# A minibinder against a UBP-type domain

A tryptophan projects from a strand of the target, forming an aromatic patch with a second tryptophan and a phenylalanine. The target is a UBP-type domain-containing protein from the Terrabacteria group, and its partner is a 92-residue minibinder. All structures and effects on binding described here come from a predictive model, not from laboratory measurements.

Target sequence: MRYDATVIDPTVPPSGTGCVECDEVGGWWLHLRRCASCGHIGCCDNSPAQHATAHAAVTGHPVIRSFEPGEDWFWDYRTDSFMHGPPLAPPLHHPLDQPVPGPRGRVPADWRSRLNP

Starting binder: NKKMSKKELIEFLEEHEEFLKSKSNEDKEEIKPAIYELLMKVAKFNRDVKDQEVFELHMKLDDAIHEEEIDIDEILKIFLELKSRIIELLNQ

Folding the sequences together gives this model.
Amino acid sequence: MRYDATVIDPTVPPSGTGCVECDEVGGWWLHLRRCASCGHIGCCDNSPAQHATAHAAVTGHPVIRSFEPGEDWFWDYRTDSFMHGPPLAPPLHHPLDQPVPGPRGRVPADWRSRLNP
Amino acid sequence: NKKMSKKELIEFLEEHEEFLKSKSNEDKEEIKPAIYELLMKVAKFNRDVKDQEVFELHMKLDDAIHEEEIDIDEILKIFLELKSRIIELLNQ
Repeated sequence: MRYDATVIDPTVPPSGTGCVECDEVGGWWLHLRRCASCGHIGCCDNSPAQHATAHAAVTGHPVIRSFEPGEDWFWDYRTDSFMHGPPLAPPLHHPLDQPVPGPRGRVPADWRSRLNP
Repeated sequence: NKKMSKKELIEFLEEHEEFLKSKSNEDKEEIKPAIYELLMKVAKFNRDVKDQEVFELHMKLDDAIHEEEIDIDEILKIFLELKSRIIELLNQ
């Protein structure tokens, strides 16, 4: 598969199983996104802190892949659309026993009512 | 990246409505990517607006497309509520 090697590095593994910044500050996430350039795992735009979008803005890395089980789509922030991408270094998703929203122990019981706490 | 204009977002929502109305429960492989694209754009819209109802409808739609068997009538119902709320917010 052809891909733009200036913004996708398929050899870089994900940074971990959870959002880097949320793990540092004790936050929680809905869904996880993987930076296709550097492997940064960040929380999605429906998460309280929206770290994946912040990472893209700070680094200029414009392409993410879903890090959710059963999902293999790439998203390009430059065009606001899906794009095709190559197989990336494993793992391709967070552990199946990791809850959504996550992580275990940090998600408020009333999280569905807490979009803007 | 340039934000979608009000007109562009409304046109996008109208196109998705017509798409969904043309589909059945057997079309999951076409419906799921279309809904994912919709939800990425809705999340971007709501990042600025921060509307609780948009968030809840987003989550309902996300839940609906992750069912083993999809229900297109349910998906369309949730989508129409979401579209209606977004248009209401765009007119404020």

At the start, binder helix 2 lies across the patch (target W73, W75 and F82) and reaches target D45 and D80. Binder helix 3 faces target L30, N46 and a short helix carrying W111, R112 and L115. Each step mutates the best design so far. Residues belong to the binder unless identified as the target's.

## Helix 2 and the aromatic patch

Step 1. What does Y36L/K50M do to the starting design?

Prediction: Predicted affinity decreases sharply, and the starting design stays. Y36 in helix 2 hydrogen-bonds to target E71 and rests against target W73 and F82, while the loop residue K50 touches target N116. Both replacements remove a polar tip, and leucine also gives up the ring. The variant cannot be placed reliably, so its contacts and the share of each mutation are unknown.

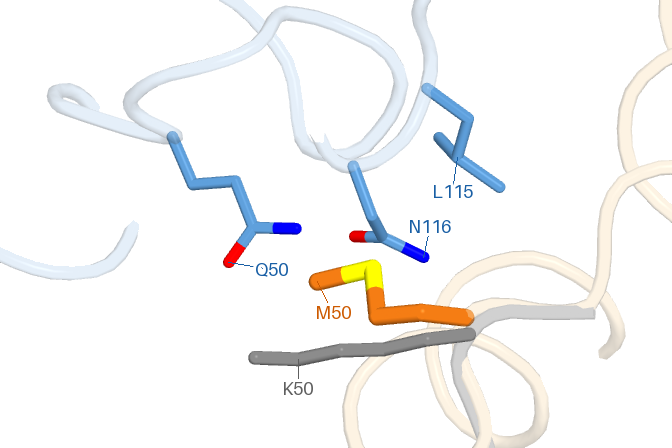
K50M overlaid on the earlier pose near target Q50, L115 and N116, with the old side chain gray, the new one orange and target residues blue. Here and below, any dashes link polar atoms that lie close in one sampled model; the description keeps to bonds found in a majority of the models.

Step 2. How does P33M/E56N fare?

Prediction: The pair is expected to enhance affinity greatly and becomes the best design so far. P33 in helix 2 only grazes target F82, whereas methionine settles against both target W73 and F82. Position 56 in helix 3 hardly reaches target R112 with either side chain. Elsewhere, D62 gains contact with target H31 and Y36 leaves target F82. A flexible, nonpolar chain fitting against aromatic rings is the likelier explanation, though P33M is not tested alone.

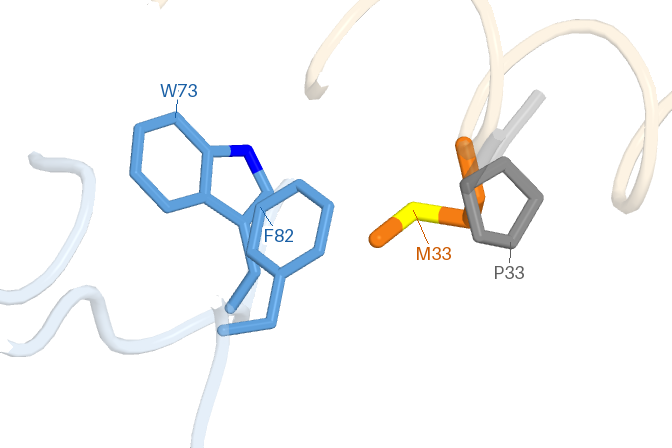
P33M beside target W73 and F82.

Step 3. What follows from M40E/A43G?

Prediction: These mutations are predicted to diminish binding severely and are discarded. In helix 2, M40 covers target W73 and W75, and A43 sits against target D45 and N46. No dependable pose emerges afterward. Glutamate may be costly to bury against tryptophans, and glycine may loosen the helix.

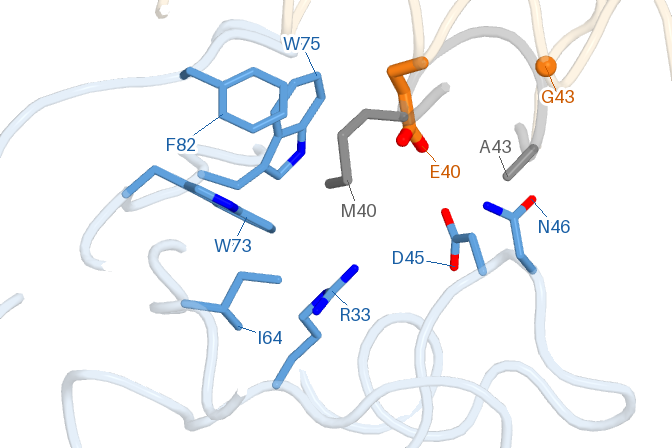
M40E/A43G with target D45, N46, W73 and W75.

## Helix 3 and the target's polar loop

Step 4. How does M59L/H66F change the design?

Prediction: A large decrease in predicted affinity rules it out. M59 in helix 3 lies against target L30 and W111, while H66 just brushes target H31 and E71. Branched leucine may fit less easily than methionine, and phenylalanine cannot hydrogen-bond as histidine can. With the variant's placement uncertain, neither idea can be checked.

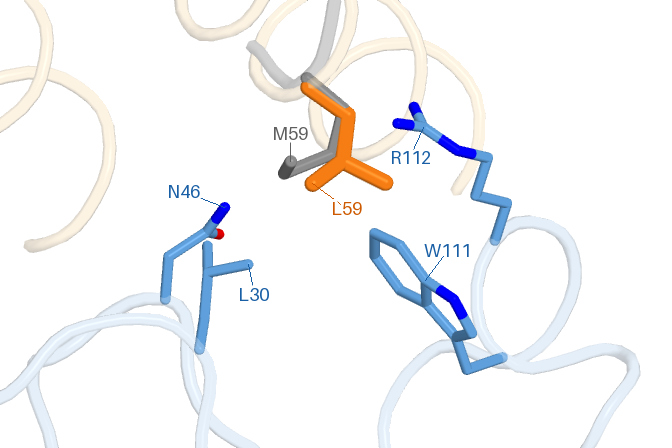
M59L overlaid on the earlier pose near target L30 and W111.

Step 5. What is the effect of R47K/F55A?

Prediction: It is expected to reduce affinity greatly and is not kept. R47 in helix 2 forms a salt bridge with target D45 and touches target Q50. F55 in helix 3 nestles among target N46, W111, R112 and L115. The variant has no convincing pose. Alanine probably leaves a gap, and lysine keeps the charge but lacks arginine's broad hydrogen-bonding head.

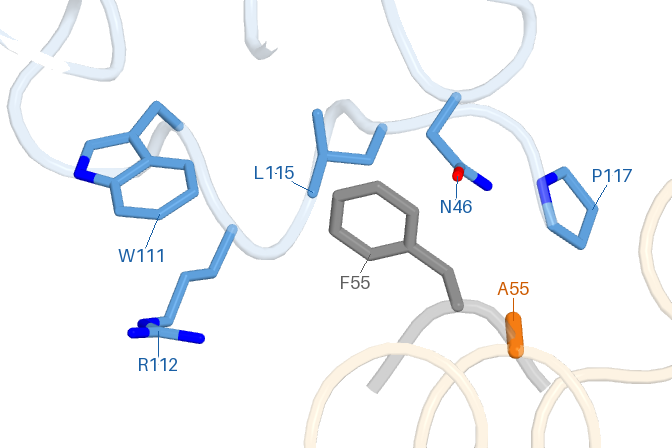
F55A among target N46, W111, R112 and L115.

Step 6. What happens with N1Y/R47K?

Prediction: Predicted affinity decreases steeply, so the step 2 design stands. At the binder's tip, N1 skims target T53 and Y77, whereas tyrosine leans on target Y77 and R78. K47 hydrogen-bonds to target Q50 but loses arginine's salt bridge to target D45. Both R47K variants fare poorly, suggesting that positive charge alone is insufficient here.

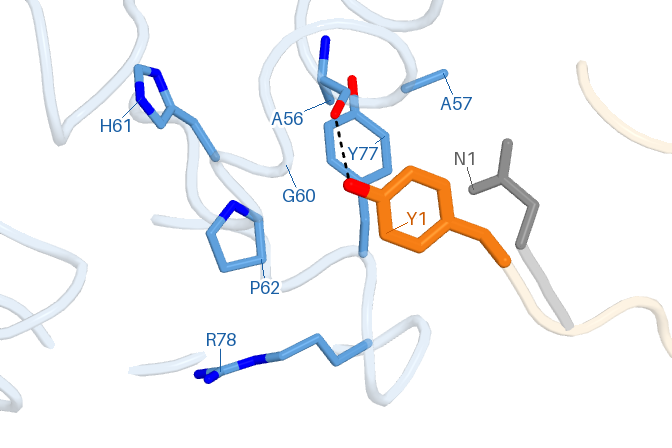
N1Y near target Y77 and R78.

Step 7. Where does H58T/D63N lead?

Prediction: This helix 3 pair is predicted to boost binding and is carried forward. Threonine gives up the hydrogen bond from H58 to target N46, and position 63 trades a salt bridge with target R112 for contact with target W111. The binder shifts: K32 gains a salt bridge to target E71, and Y36 regains target F82. Meanwhile, K41 and Q52 lose hydrogen bonds to the target backbone, and F55 leaves target R112. The benefit may lie in the overall seating, since the local losses do not explain it.

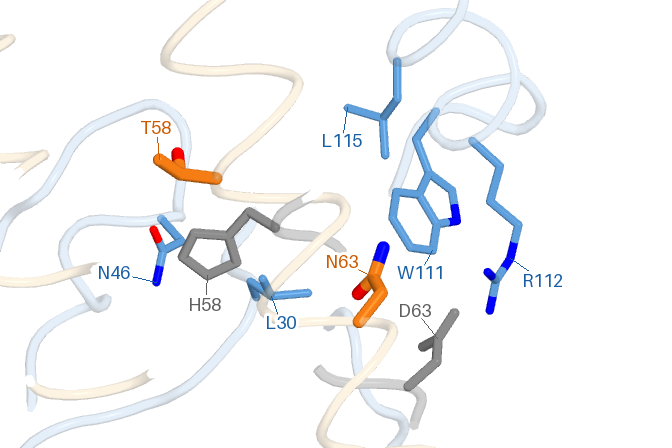
H58T/D63N with target N46, W111 and R112.

Step 8. What comes of M33V/M59S?

Prediction: The pair is set aside, as it is expected to reduce affinity substantially. Valine loses the contact of M33 with target W73 and scarcely reaches target F82. M59 now meets target W28, W111 and L115, of which serine retains only L115. New contacts elsewhere, including N56 with target P117, apparently cannot make up for uncovering two hydrophobic surfaces.

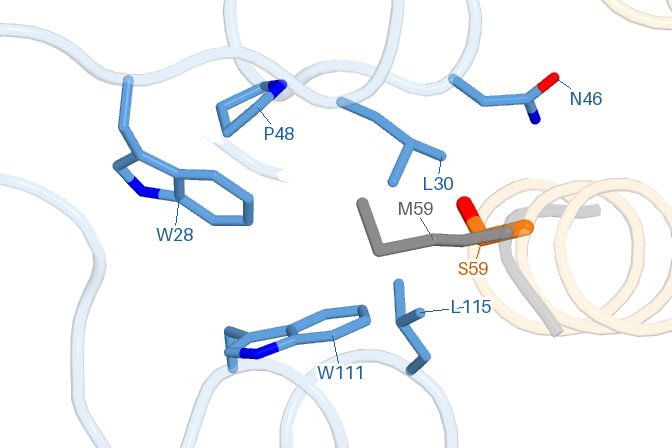
M59S near target W28, W111 and L115.

Step 9. How does the design respond to D62E/H66Q?

Prediction: Modelled affinity decreases sharply, and neither mutation is retained. In helix 3, E62 preserves aspartate's hydrogen bonds to target H31 and N46 and adds a salt bridge to target R33. Q66 keeps histidine's hydrogen bond to target E71 but loses the one to target H31. Farther away, the salt bridge from K44 to target D80 disappears, as do the contacts of L39 with target N46 and R47 with target T53. Those losses may outweigh the new charge pair.

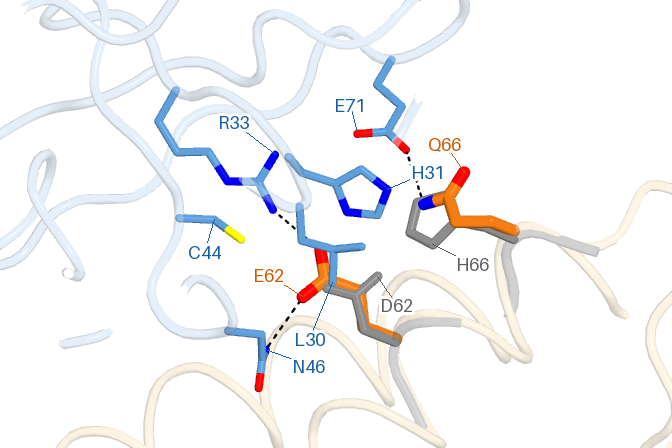
D62E/H66Q with target H31, R33, N46 and E71.

## The hydrophobic surfaces and their borders

Step 10. What does Y36I/K41I bring?

Prediction: Predicted affinity increases, making this the best design so far. I36 loses tyrosine's hydrogen bond to target E71 but still meets target W73 and F82. I41 keeps lysine's contact with target D80 and also reaches target W75. Broader nonpolar coverage of the aromatic patch is a plausible reason, although the two contributions cannot be separated.

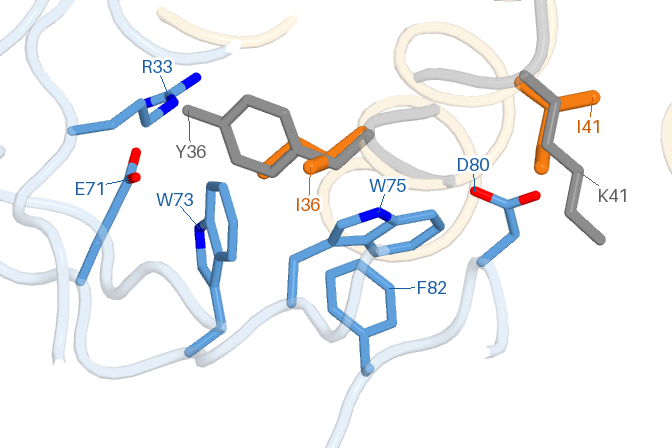
Y36I/K41I with target E71, W73, W75, D80 and F82.

Step 11. How does M40V/N63K compare?

Prediction: It is predicted to diminish binding greatly and is dropped. Valine, like methionine, touches target W75. N63 rests on target W111, whereas lysine puts a positive charge near target R112. Repulsion may contribute, as may the shorter reach of valine. L39 and F55 also part from target N46, although F55 and N56 gain target R114.

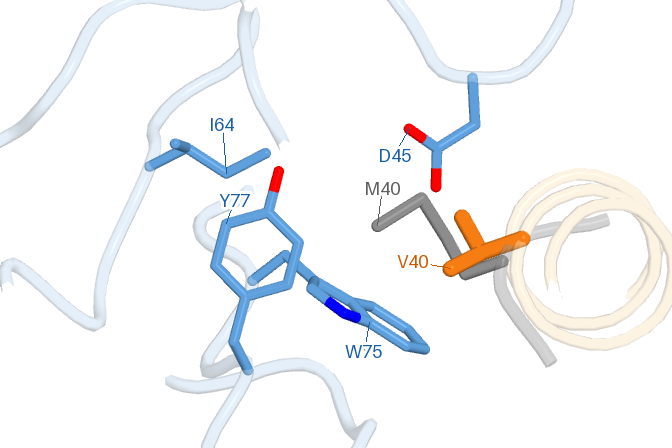
M40V near target I64, W75 and Y77.

Step 12. What results from E17D/N63D?

Prediction: Predicted affinity is essentially unchanged, and the step 10 design remains. Position 17 in helix 1 has no lasting target contact in either form. D63 exchanges contact with target W111 for the earlier salt bridge to target R112. As the pose shifts, Q52 gains a hydrogen bond to the backbone of target L115, while L39 and F55 leave target N46. Gains and losses seem to cancel, which cautions against crediting step 7 to D63N alone.

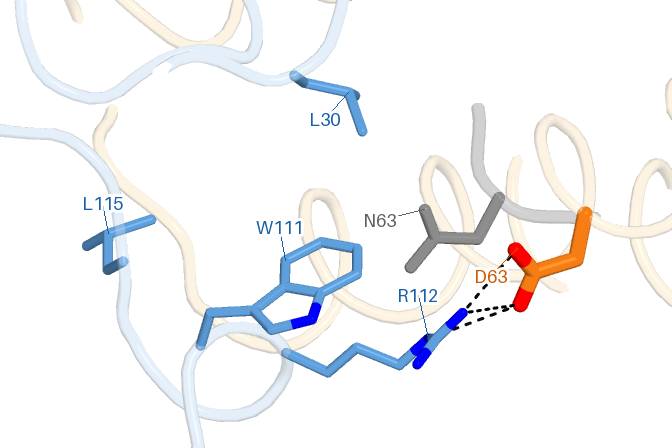
N63D beside target W111 and R112.

Step 13. What does A43H/N56I do?

Prediction: Binding is expected to stay about the same, and the pair is not adopted. Histidine keeps alanine's contact with target D45 and adds a hydrogen bond to target N46. Isoleucine loses the contact of N56 with target L115 and finds no steady substitute. Position 43 appears to have room for a larger side chain, though any benefit may be offset elsewhere.

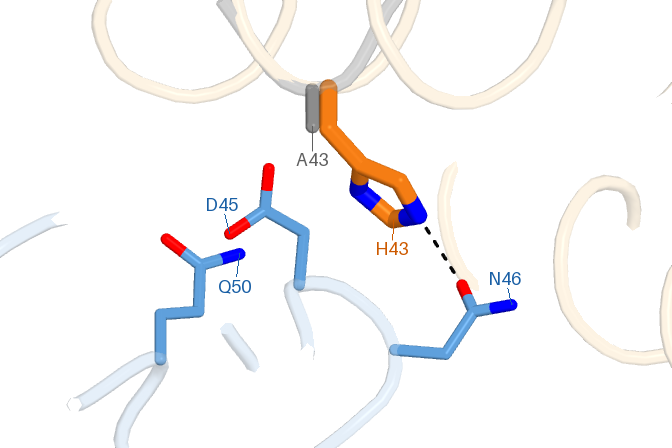
A43H near target D45, N46 and Q50.

Step 14. How does M33S/I36Y turn out?

Prediction: Computed affinity decreases greatly, leaving the best design so far in place. Y36 recovers its hydrogen bond to target E71 and, like isoleucine, touches target W73 and F82. Serine at 33 loses methionine's hold on those two rings, keeping only a glancing contact with target F82. Because tyrosine is present in earlier leading designs, shortening M33 is the more probable cause.

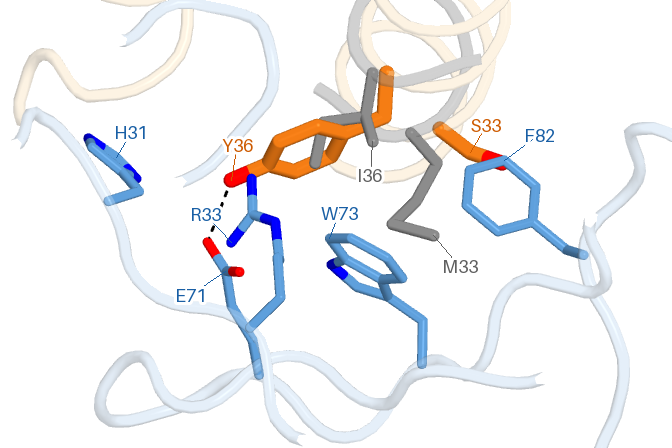
M33S/I36Y with target E71, W73 and F82.

## The charged contacts

Step 15. What is the outcome of R47G/D62R?

Prediction: The mutations are expected to reduce affinity severely and are rejected. Glycine removes the side chain that pairs with target D45 and touches target T53. D62 lies against target L30 and hydrogen-bonds to target H31, and arginine brings extra bulk and the opposite charge there. Either change could be disruptive, but there is no trustworthy pose to inspect.

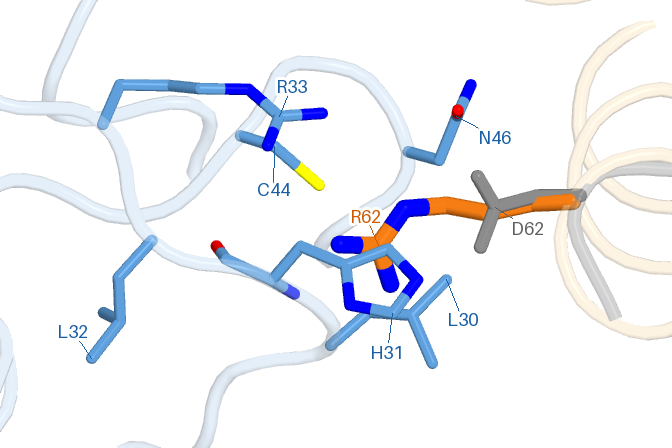
D62R overlaid on the earlier pose near target L30, H31 and R33.

Step 16. How does K44A/N63K affect binding?

Prediction: It is predicted to diminish binding sharply and is left behind. Alanine cannot form the salt bridge from K44 to target D80 and merely brushes target P13. K63 loses asparagine's contact with target W111 and has no stable partner. The binder adopts a different pose, perhaps because those contacts help to orient it.

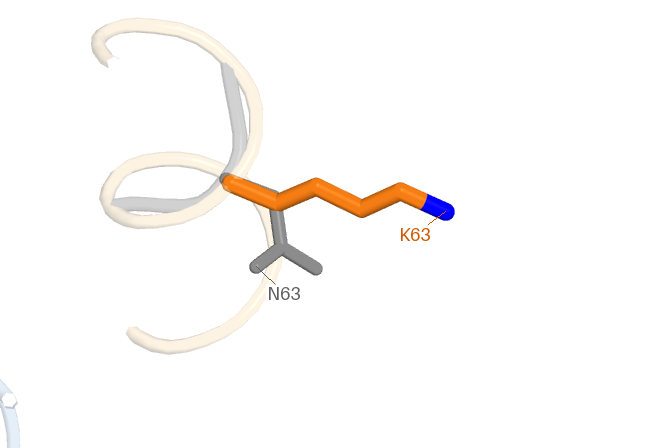
N63K with the old binder overlaid on the new pose and no target residue near enough to draw.

Step 17. What happens with I36V/R47L?

Prediction: Predicted affinity decreases by a wide margin, and the pair is not kept. Valine offers less surface than I36 for covering target W73 and F82. R47 touches target T53 and forms a salt bridge with target D45, which leucine cannot reproduce. The variant's position is unresolved, but a cost from losing arginine would fit every other replacement tried at 47.

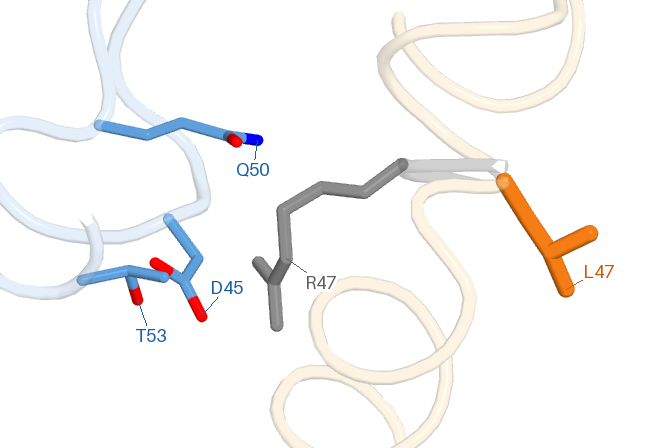
R47L overlaid on the earlier pose near target D45, Q50 and T53.

## The whole interface

The best design overall comes from step 10 and carries P33M/Y36I/K41I/E56N/H58T/D63N. Its predicted affinity is far higher than that of the starting binder, and its interface is modelled with confidence.

Final binder: NKKMSKKELIEFLEEHEEFLKSKSNEDKEEIKMAIIELLMIVAKFNRDVKDQEVFNLTMKLDNAIHEEEIDIDEILKIFLELKSRIIELLNQ

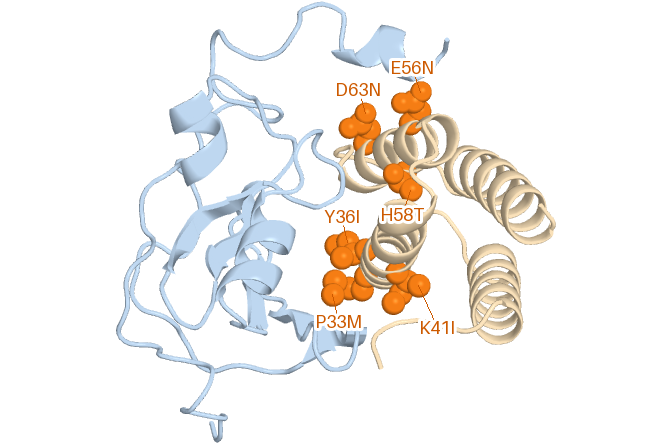
The final complex, with the target pale blue, the binder pale orange and side chains that differ from the start as orange spheres.

The predictions favor nonpolar cover over target W73, W75 and F82, supplied by methionines at binder positions 33 and 40 and isoleucines at 36 and 41. On helix 3, they favor keeping M59 against target W111 and L115, and the F55 ring against target N46 and S47.

Around these surfaces, the favored design matches polar groups closely. R47 pairs with target D45, K44 with target D80 and K32 with target E71, while D62 and H66 hydrogen-bond to target H31. Positions 43 and 56 appear more tolerant, and 63 accepts asparagine or aspartate.

Because the mutations come in pairs, lessons about single positions remain inferences. With that limit, the predictions argue against small side chains at 33 or 59, a negative charge at 40, lysine at 63 and replacing R47. They favor preserving the contacts of both helices over adding a hydrogen bond or salt bridge at their expense.